Q: The target is a transposase IS200-like domain-containing protein from the Parcubacteria group, and the binder is a 64-residue minibinder.

Target: MRKYPLVTGSIYHLMSKSIAGYQIFNQPADYQYLIRALRYFSLRTQPSKFSYFLKRDPRVQKEGFEAAVQGLAEEEGSTVQVIAYCIMPTHVHVVTKQLDTDKISSFMNKTLNTYTRYFNIKHNRLGPLWAGRFKNVPVKTTEQLLHVVRYIHLNPTSAALTATPEKWPYSSYREYISPQTSDYPLTHTADLFEMTPEQHKTFTEDQQDYQRELAIIKHQILE

Starting design: QDLFDDFDFSGMTPLEFFKFLRDLRKNGFSLSDIKEAIRAFFKYNEEDEYEIFLFFGDDDFFDE

A model of the two together, with the target as the first chain:
């Protein structure tokens, strides 16, 4: 049973961890597969199974995956608005707004299950990949939203994966600080923030050392 | 009953509180005791609940 019920029009921070803390994202193609799944399952209508769409859909063959999904979103709409994401080697964070009743659960479960199938086929493996159901936390204010977006964008630096958050290509951070370089942004934030890319960059990166300190303190409490 | 019922957490920032929790662990307090300290902290500082949640994330720490 979910700790917090999913409500239409509300914003949620969604999280899922791999079983036993295993690294399940090992190469760029793994991260890209999940990012593409996030984009695809946010659509109101999926014309086919995700793997078939990627490989065989005539729109993908003609103009590429990102352009094809953007076209479908313009024609059919979306049921989930993706606000931010960060894919870590062992877990994922996604911040979303639920646009239609009960669609976040379908969106997240389809995304995670699609990645499980990809991973298991690739590694000739069976069984679950994720430790239980995805977790959700409601985001109730604009201040909380800014804080959780900053938090997930800083995770790669707090985990010592990169020196700066822009060097991690598997989060939405680049879409926030360099929007002109994103031909097909996954995130949609225009209705949420009145900040320039430069203001987002400063707001986020000024907390980099602080969030690293907090991660150390957390380890000391839990150990 | 609660170890921290008489503690006054008024005016303690989240960072000060997290350091207090670390010091409790160093002095042998259990994770169950830490959960009680967090509940007591919220009686004085309800507005900080979301920051505490982000600090711990949605790990099993708060599951009972």
């Amino acid at each position: 049973m979910r700790k917090y019920p999913l409500v239409t029009g509300s914003i949620y921070h969604l999280m899922s961890k791999s079983i036993a803390g295993y690294q399940i994202f090992n190469q760029p193609a793994d991260y890209q597969y999940l990012i593409r799944a996030l984009r695809y399952f946010s659509l109101r209508t999926q014309p086919s199974k995700f793997s078939y769409f990627l490989k065989r859909d005539p729109r993908v063959q003609k103009e590429g995956f990102e352009a094809a999904v953007q076209g479908l979103a313009e024609e059919e709409g979306s049921t989930v608005q993706v606000i931010a994401y960060c894919i870590m080697p062992t877990h994922v964070h996604v911040v979303t707004k639920q646009l239609d009743t009960d669609k976040i659960s379908s969106f997240m479960n389809k995304t995670l299950n699609t990645y499980t199938r990809y991973f298991n086929i690739k590694h000739n493996r069976l069984g679950p990949l994720w430790a239980g159901r995805f977790k959700n936390v409601p985001v109730k204010t604009t201040e909380q939203l800014l804080h959780v977006v900053r938090y997930i964008h800083l995770n790669p630096t707090s985990a010592a994966l990169t020196a700066t958050p822009e060097k991690w290509p598997y989060s939405s951070y680049r879409e926030y600080i360099s929007p002109q370089t994103s031909d097909y942004p996954l995130t949609h934030t225009a209705d949420l923030f009145e900040m320039t890319p430069e203001q987002h960059k400063t707001f986020t990166e000024d907390q980099q050392d602080y969030q690293r300190e907090l991660a150390i303190i957390k380890h000391q409490i839990l150990e | 009953q609660d170890l921290f019922d008489d503690f006054d957490f008024s005016g303690m920032t989240p960072l000060e509180f997290f350091k207090f929790l670390r010091d409790l662990r160093k002095n042998g307090f259990s994770l169950s005791d830490i959960k009680e300290a967090i509940r007591a902290f919220f009686k004085y500082n309800e507005e900080d609940e979301y920051e505490i949640f982000l600090f711990f994330g949605d790990d099993d720490f708060f599951d009972e």

How does the starting design sit?

A: Binder helix 1 lies along the target's helical stretch from Y210 to I221, using L15, F18, K19, L21, R22 and R25. Binder L31, F56 and F61 meet target L222. On helix 3, Y50 and L54 cover the area around target V148, F55 rests against target L214, I217, K218 and I221, and D59 forms a salt bridge with target K218. All structures and binding effects here are computed predictions, not measurements.

Q: After the F18V and L31W mutations, does binding go down?

A: Yes, predicted binding falls sharply. F18 originally touches target L214, and L31 on helix 2 touches target L222, but the variant has no reliable placement. Shrinking one side chain may leave a gap and enlarging the other may crowd the interface; their effects can't be separated.

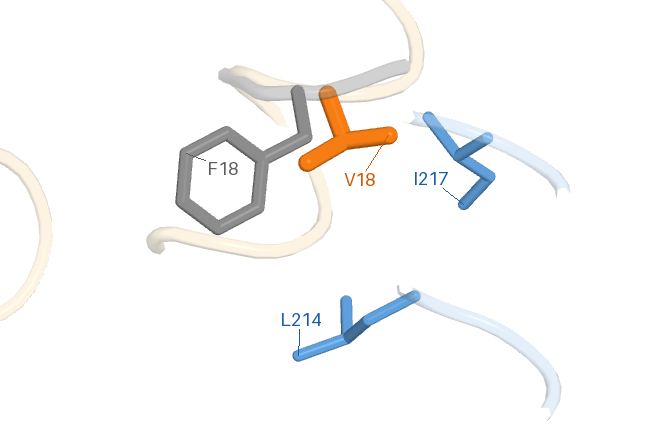
F18V overlaid on the earlier pose near target L214 and I217, with the old side chain gray, the new one orange and target residues blue. These views use one predicted model apiece and draw its polar contacts as dashes; the description keeps to bonds found in a majority of the models.

Q: If I drop F18W with F53E, am I missing a better binder?

A: No, predicted binding declines. W18 extends from target L214 to I217 and K218, while binder F55 loses target I217 and I221, so the larger ring may compete with its neighbor. Position 53 on helix 3 has no consistent contact either way, but its new charge could also matter.

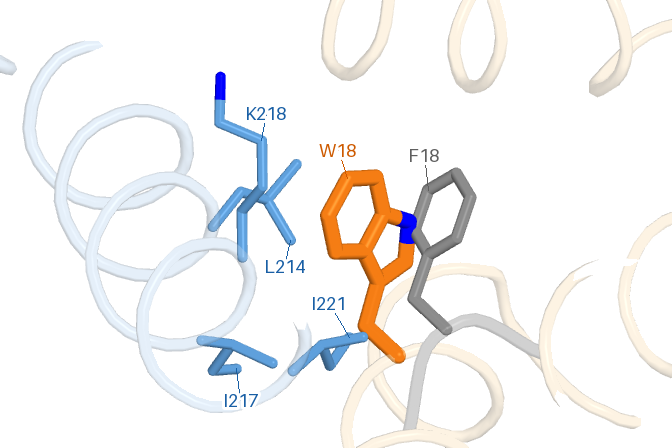
F18W beside target L214, I217, K218 and I221.

Q: Sort the combination of L15V, L21E and R25F: stronger binder, weaker binder or no change?

A: Much weaker, as predicted by the model. In the working design, L15 meets target Y210, L21 and R25 meet target I221, and R25 also hydrogen-bonds to that residue's backbone. Phenylalanine's side chain can't make that bond, but with three mutations and no dependable pose, the cause is open.

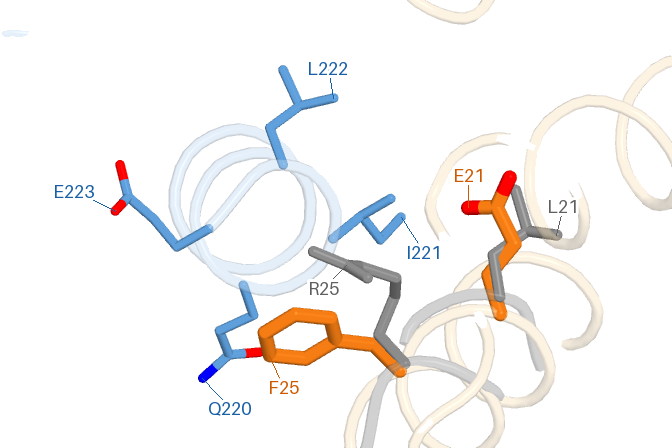
R25F and L21E overlaid on the earlier pose near target Q220, I221, L222 and E223.

Q: Would swapping the working design for F55D improve it?

A: No, it is a large predicted setback, with no clear docking position. F55 lies against target L214, I217, K218 and I221. Aspartate is short, charged and costly to remove from water, which probably suits this largely nonpolar patch poorly.

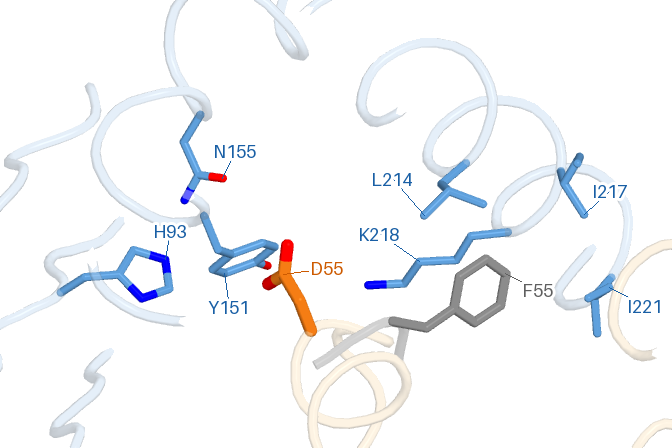
F55D overlaid on the earlier pose near target Y151, L214, I217, K218 and I221.

Q: With L21E alone, would the binder hold on more firmly?

A: No, far less firmly in the prediction. L21 touches target I221, whereas the variant finds no trustworthy pose, plausibly because a charge replaces a hydrophobic contact. This mutation alone could account for the triple mutant's decline.

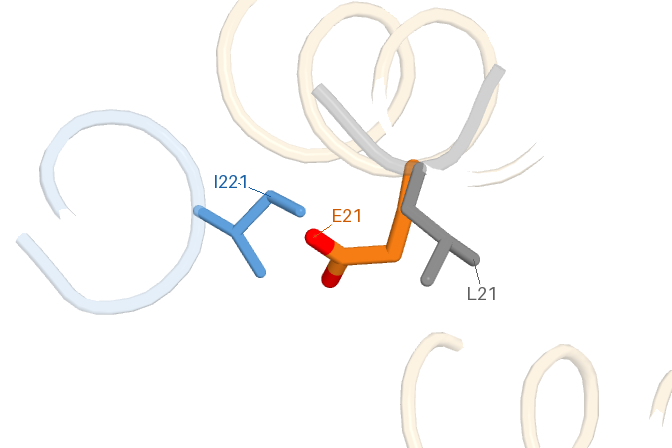
L21E overlaid on the earlier pose beside target I221.

Q: Does binding go down after L15V alone?

A: No, predicted binding stays about level. Valine keeps leucine's contact with target Y210, so a smaller hydrophobic side chain seems sufficient. The starting sequence remains the working design.

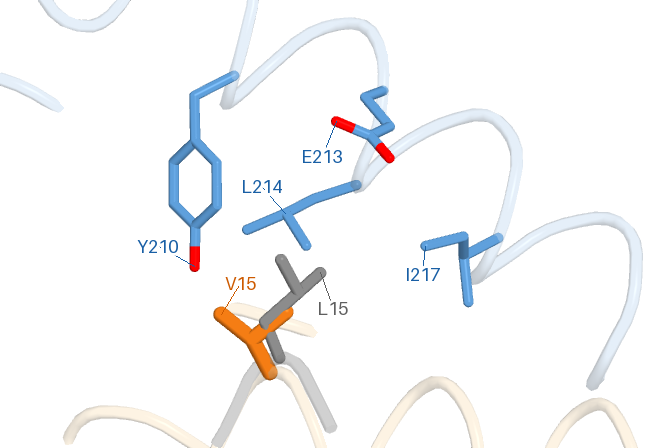
L15V near target Y210, E213, L214 and I217.

Q: Would leaving out Y50F mean missing a better binder?

A: Yes, it is predicted to bind better and becomes the working design. Both rings touch target Q144 and V148, and removing the hydroxyl may spare a polar group an awkward burial. Contacts also shift elsewhere: binder L15 moves from target Y210 to E213 and L214, and binder F18 takes over target I217 from F55.

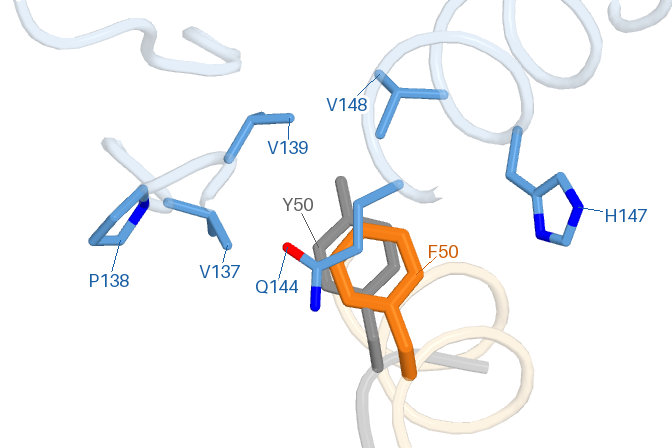
Y50F among target V137, Q144, H147 and V148.

Q: Which bin does A40V belong in: stronger, weaker or unchanged?

A: Essentially unchanged in predicted binding, so it isn't carried forward. Neither side chain at this helix 2 position consistently reaches the target, and the contact shifts elsewhere bring no apparent benefit.

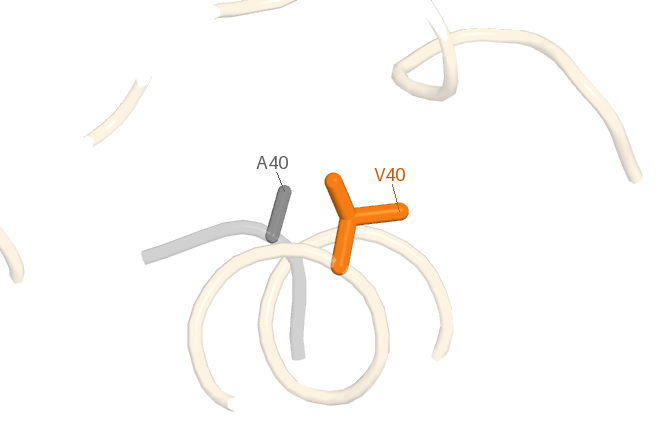
A40V, with no target residue close enough to be drawn.

Q: Would L21Y with E51I improve on the working design?

A: No, the prediction is a major setback, and the binder's placement becomes uncertain. In the working design, L21 meets target I221 and E51 on helix 3 hydrogen-bonds to target Y210. Tyrosine may be too bulky, and isoleucine's side chain can't hydrogen-bond; either or both could be responsible.

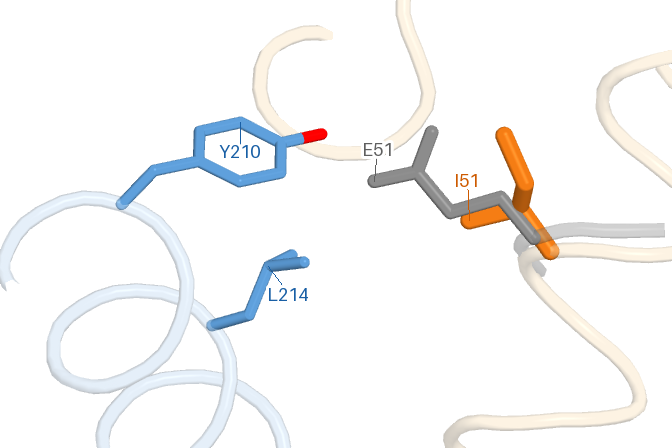
E51I near target Y210 and L214.

Q: With E36M, G57M and D60G, would the grip be firmer?

A: Yes, the modelled grip is firmer, and all three join the working design. G57 on helix 3 only grazes target K135, while M57 reaches H13, M15 and V137 on the target's strands. In the binder's loop, G60 gives up D60's salt bridges to target K17 and K135. Position 36 on helix 2 has no lasting contact before or after. Hydrogen bonds also appear from binder L54's backbone to target Y151 and from binder D58 to target H93. The new nonpolar packing may outweigh the lost charge pairs, but no mutation is isolated here.

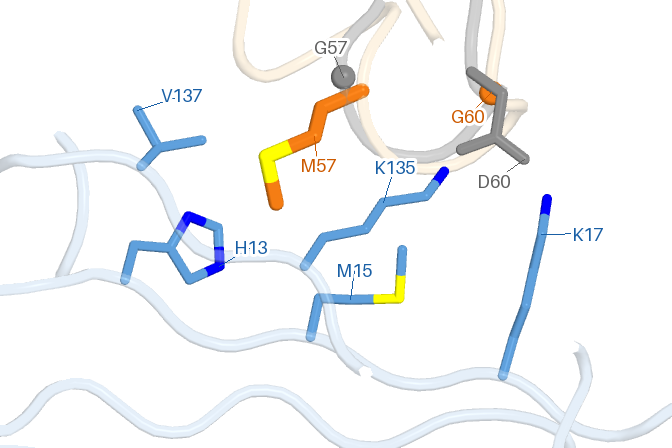
G57M and D60G near target H13, M15, K17, K135 and V137.

Q: After K19R, does binding drop?

A: No, it is expected to stay level, and K19 remains. This helix 1 position trades contact with target I217 for a salt bridge to target E213, apparently an even exchange.

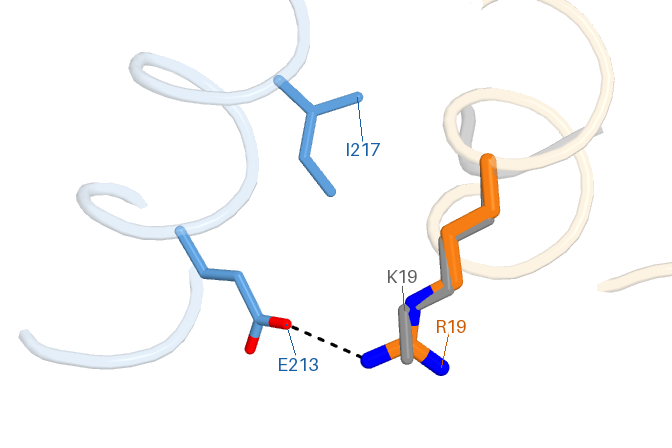
K19R beside target E213 and I217.

Q: Suppose I drop D59N. Do I lose a better binder?

A: No, computed binding declines steeply. D59 forms a salt bridge with target K218 and touches target L222. Asparagine still hydrogen-bonds to the lysine but is neutral, and binder L54's backbone bond to target Y151 disappears too. Since the two side chains are similar in size, the charge probably matters.

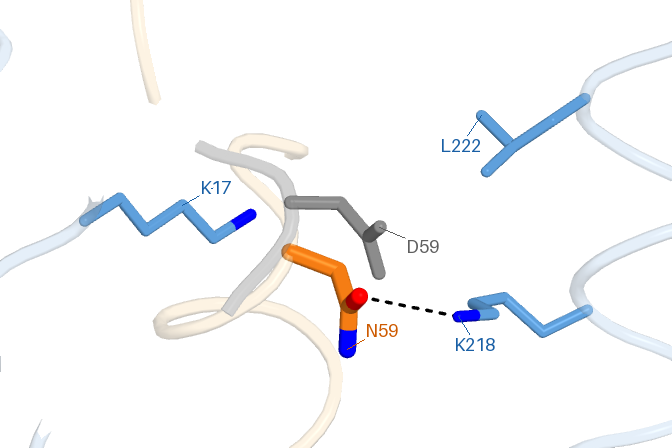
D59N near target K17, K218 and L222.

Q: Is K19W with R22M stronger, weaker or no different?

A: Weaker, by prediction. Both positions still touch target I217, and M22 still meets target Q220, but arginine's hydrogen bond to Q220 is gone. So are the bonds from binder L54 to target Y151 and binder D58 to target H93. Those polar losses may explain it, though neither mutation can be singled out.

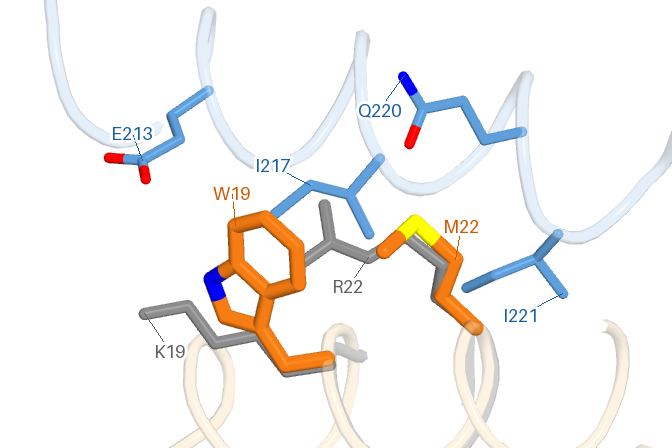
R22M and K19W along target E213, I217, Q220 and I221.

Q: Would switching to L15H be an improvement?

A: No, it is a predicted setback. Histidine keeps leucine's contacts with target E213 and L214 and adds a hydrogen bond to E213. The contacts alone don't explain the decline; perhaps a polar ring suits the surface of L214 less well.

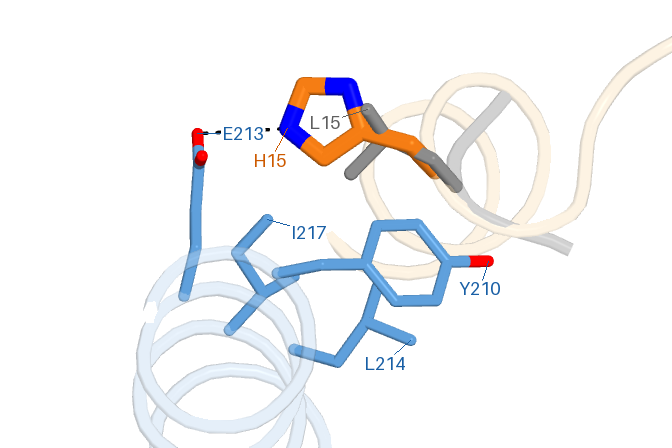
L15H near target Y210, E213, L214 and I217.

Q: Would F18Y, F50T and F55V together hold the target more firmly?

A: No, the expected hold is far looser. F50 lies against target Q144 and V148, while T50 only brushes Q144. V55 keeps target Y151 but lacks F55's contacts with target Q211 and L214 and its backbone hydrogen bond to target K218. Y18 retains target L214, I217 and I221 and adds K218, but brings a hydroxyl to a greasy patch. Lost packing and added polarity may both contribute.

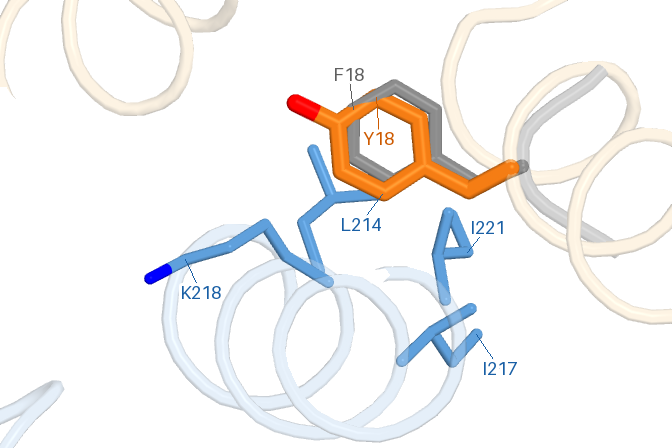
F18Y beside target L214, I217, K218 and I221.

Q: Does binding fall after F50L and F56W?

A: Yes, it falls in the model. L50 still touches target Q144 and V148, and W56 on helix 3 adds target I221 to K218 and L222. However, binder F18 loses target I221, M57 loses target H13, and D58 loses a hydrogen bond to target Y151. The new shapes may together unsettle their neighbors.

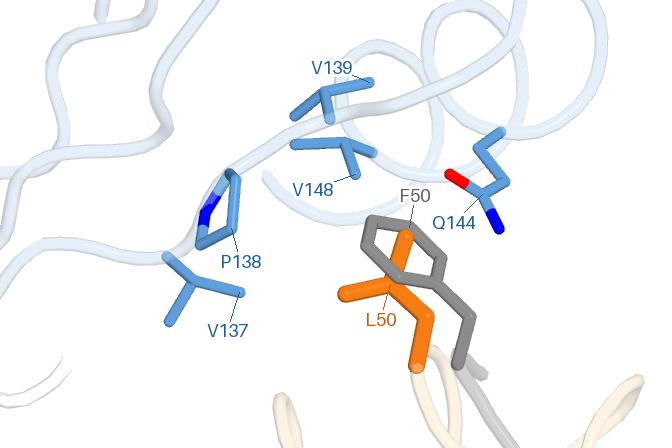
F50L among target V137, P138, V139, Q144 and V148.

Q: Would dropping P14V with F55I cost me a better binder?

A: Yes, the pair is predicted to bind better, and both enter the working design. P14 on helix 1 only skims target Y210 and L214, while V14 settles against L214. I55 keeps target Y151, L214 and the backbone bond to K218, and trades contact with target Q211 for packing against K218. A closer hydrophobic fit around L214 is plausible, with credit belonging to the pair.

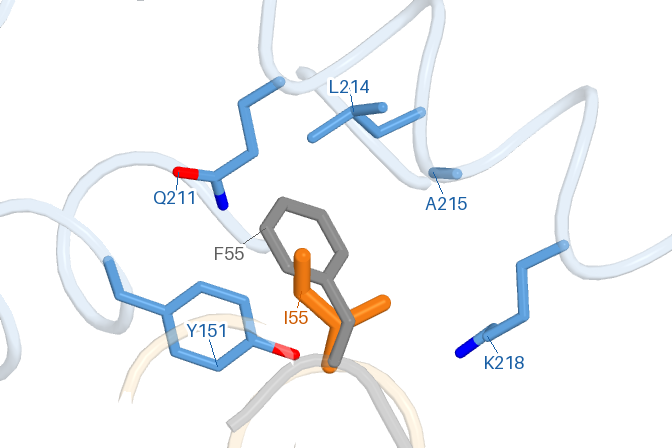
F55I among target Y151, Q211, L214, A215 and K218.

Q: Where does K19R with K26R go: stronger, weaker or no change?

A: No real change in predicted binding, so neither is kept. R19 again exchanges target I217 for a salt bridge to target E213. Farther along helix 1, K26 has no stable contact and R26 only just reaches target Q220, probably too little to matter.

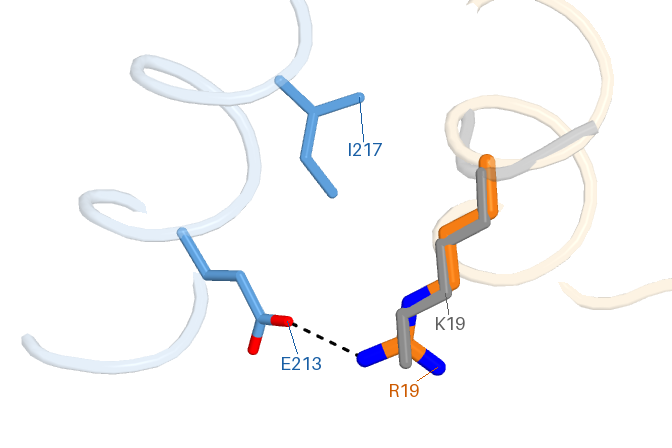
K19R near target E213 and I217.

Q: Which design comes out best overall?

A: The one carrying P14V, E36M, Y50F, F55I, G57M and D60G. Its predicted binding is far better than the starting design's, and its interface is modelled with confidence.

Final design: QDLFDDFDFSGMTVLEFFKFLRDLRKNGFSLSDIKMAIRAFFKYNEEDEFEIFLIFMDDGFFDE

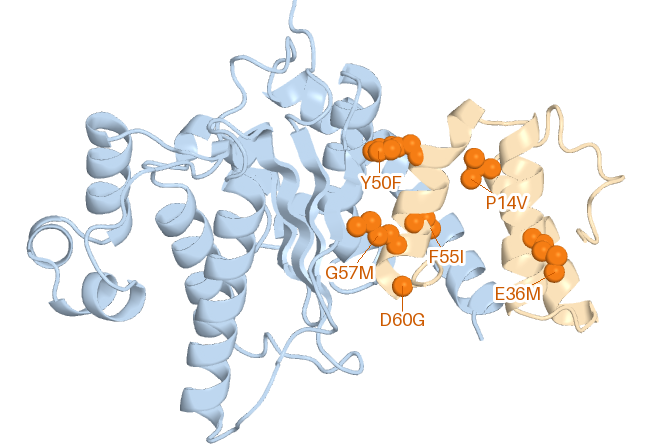
The whole final complex, with the target pale blue, the binder pale orange and side chains that differ from the start as orange spheres.

Q: What does this target want from a binder?

A: The predictions favor a hydrophobic face against target L214, I217, I221 and L222, supplied by binder V14, L15, F18, L21, L31, I55 and F56. Position 15 tolerates valine but does worse with histidine. Position 55 suits a substantial nonpolar side chain: phenylalanine, or isoleucine alongside V14.

They also favor covering a second area, with binder F50 rather than tyrosine against target Q144 and V148, and binder L54 against target V148 and Y151. Binder M57 extends that coverage onto the target's strands, although its benefit appears only in combination.

Among polar contacts, the clearest preference is a negative charge at binder 59 facing target K218. The best design also has hydrogen bonds from binder R22 to target Q220, R25 to the target backbone, E51 to target Y210, and D58 to target H93 and Y151, though their individual value is unknown.

The predictions argue against acidic side chains at binder 21 or 55, and against neutralizing D59. Every combination introducing tryptophan also fares worse, so extra bulk or an extra contact is no guarantee of stronger predicted binding.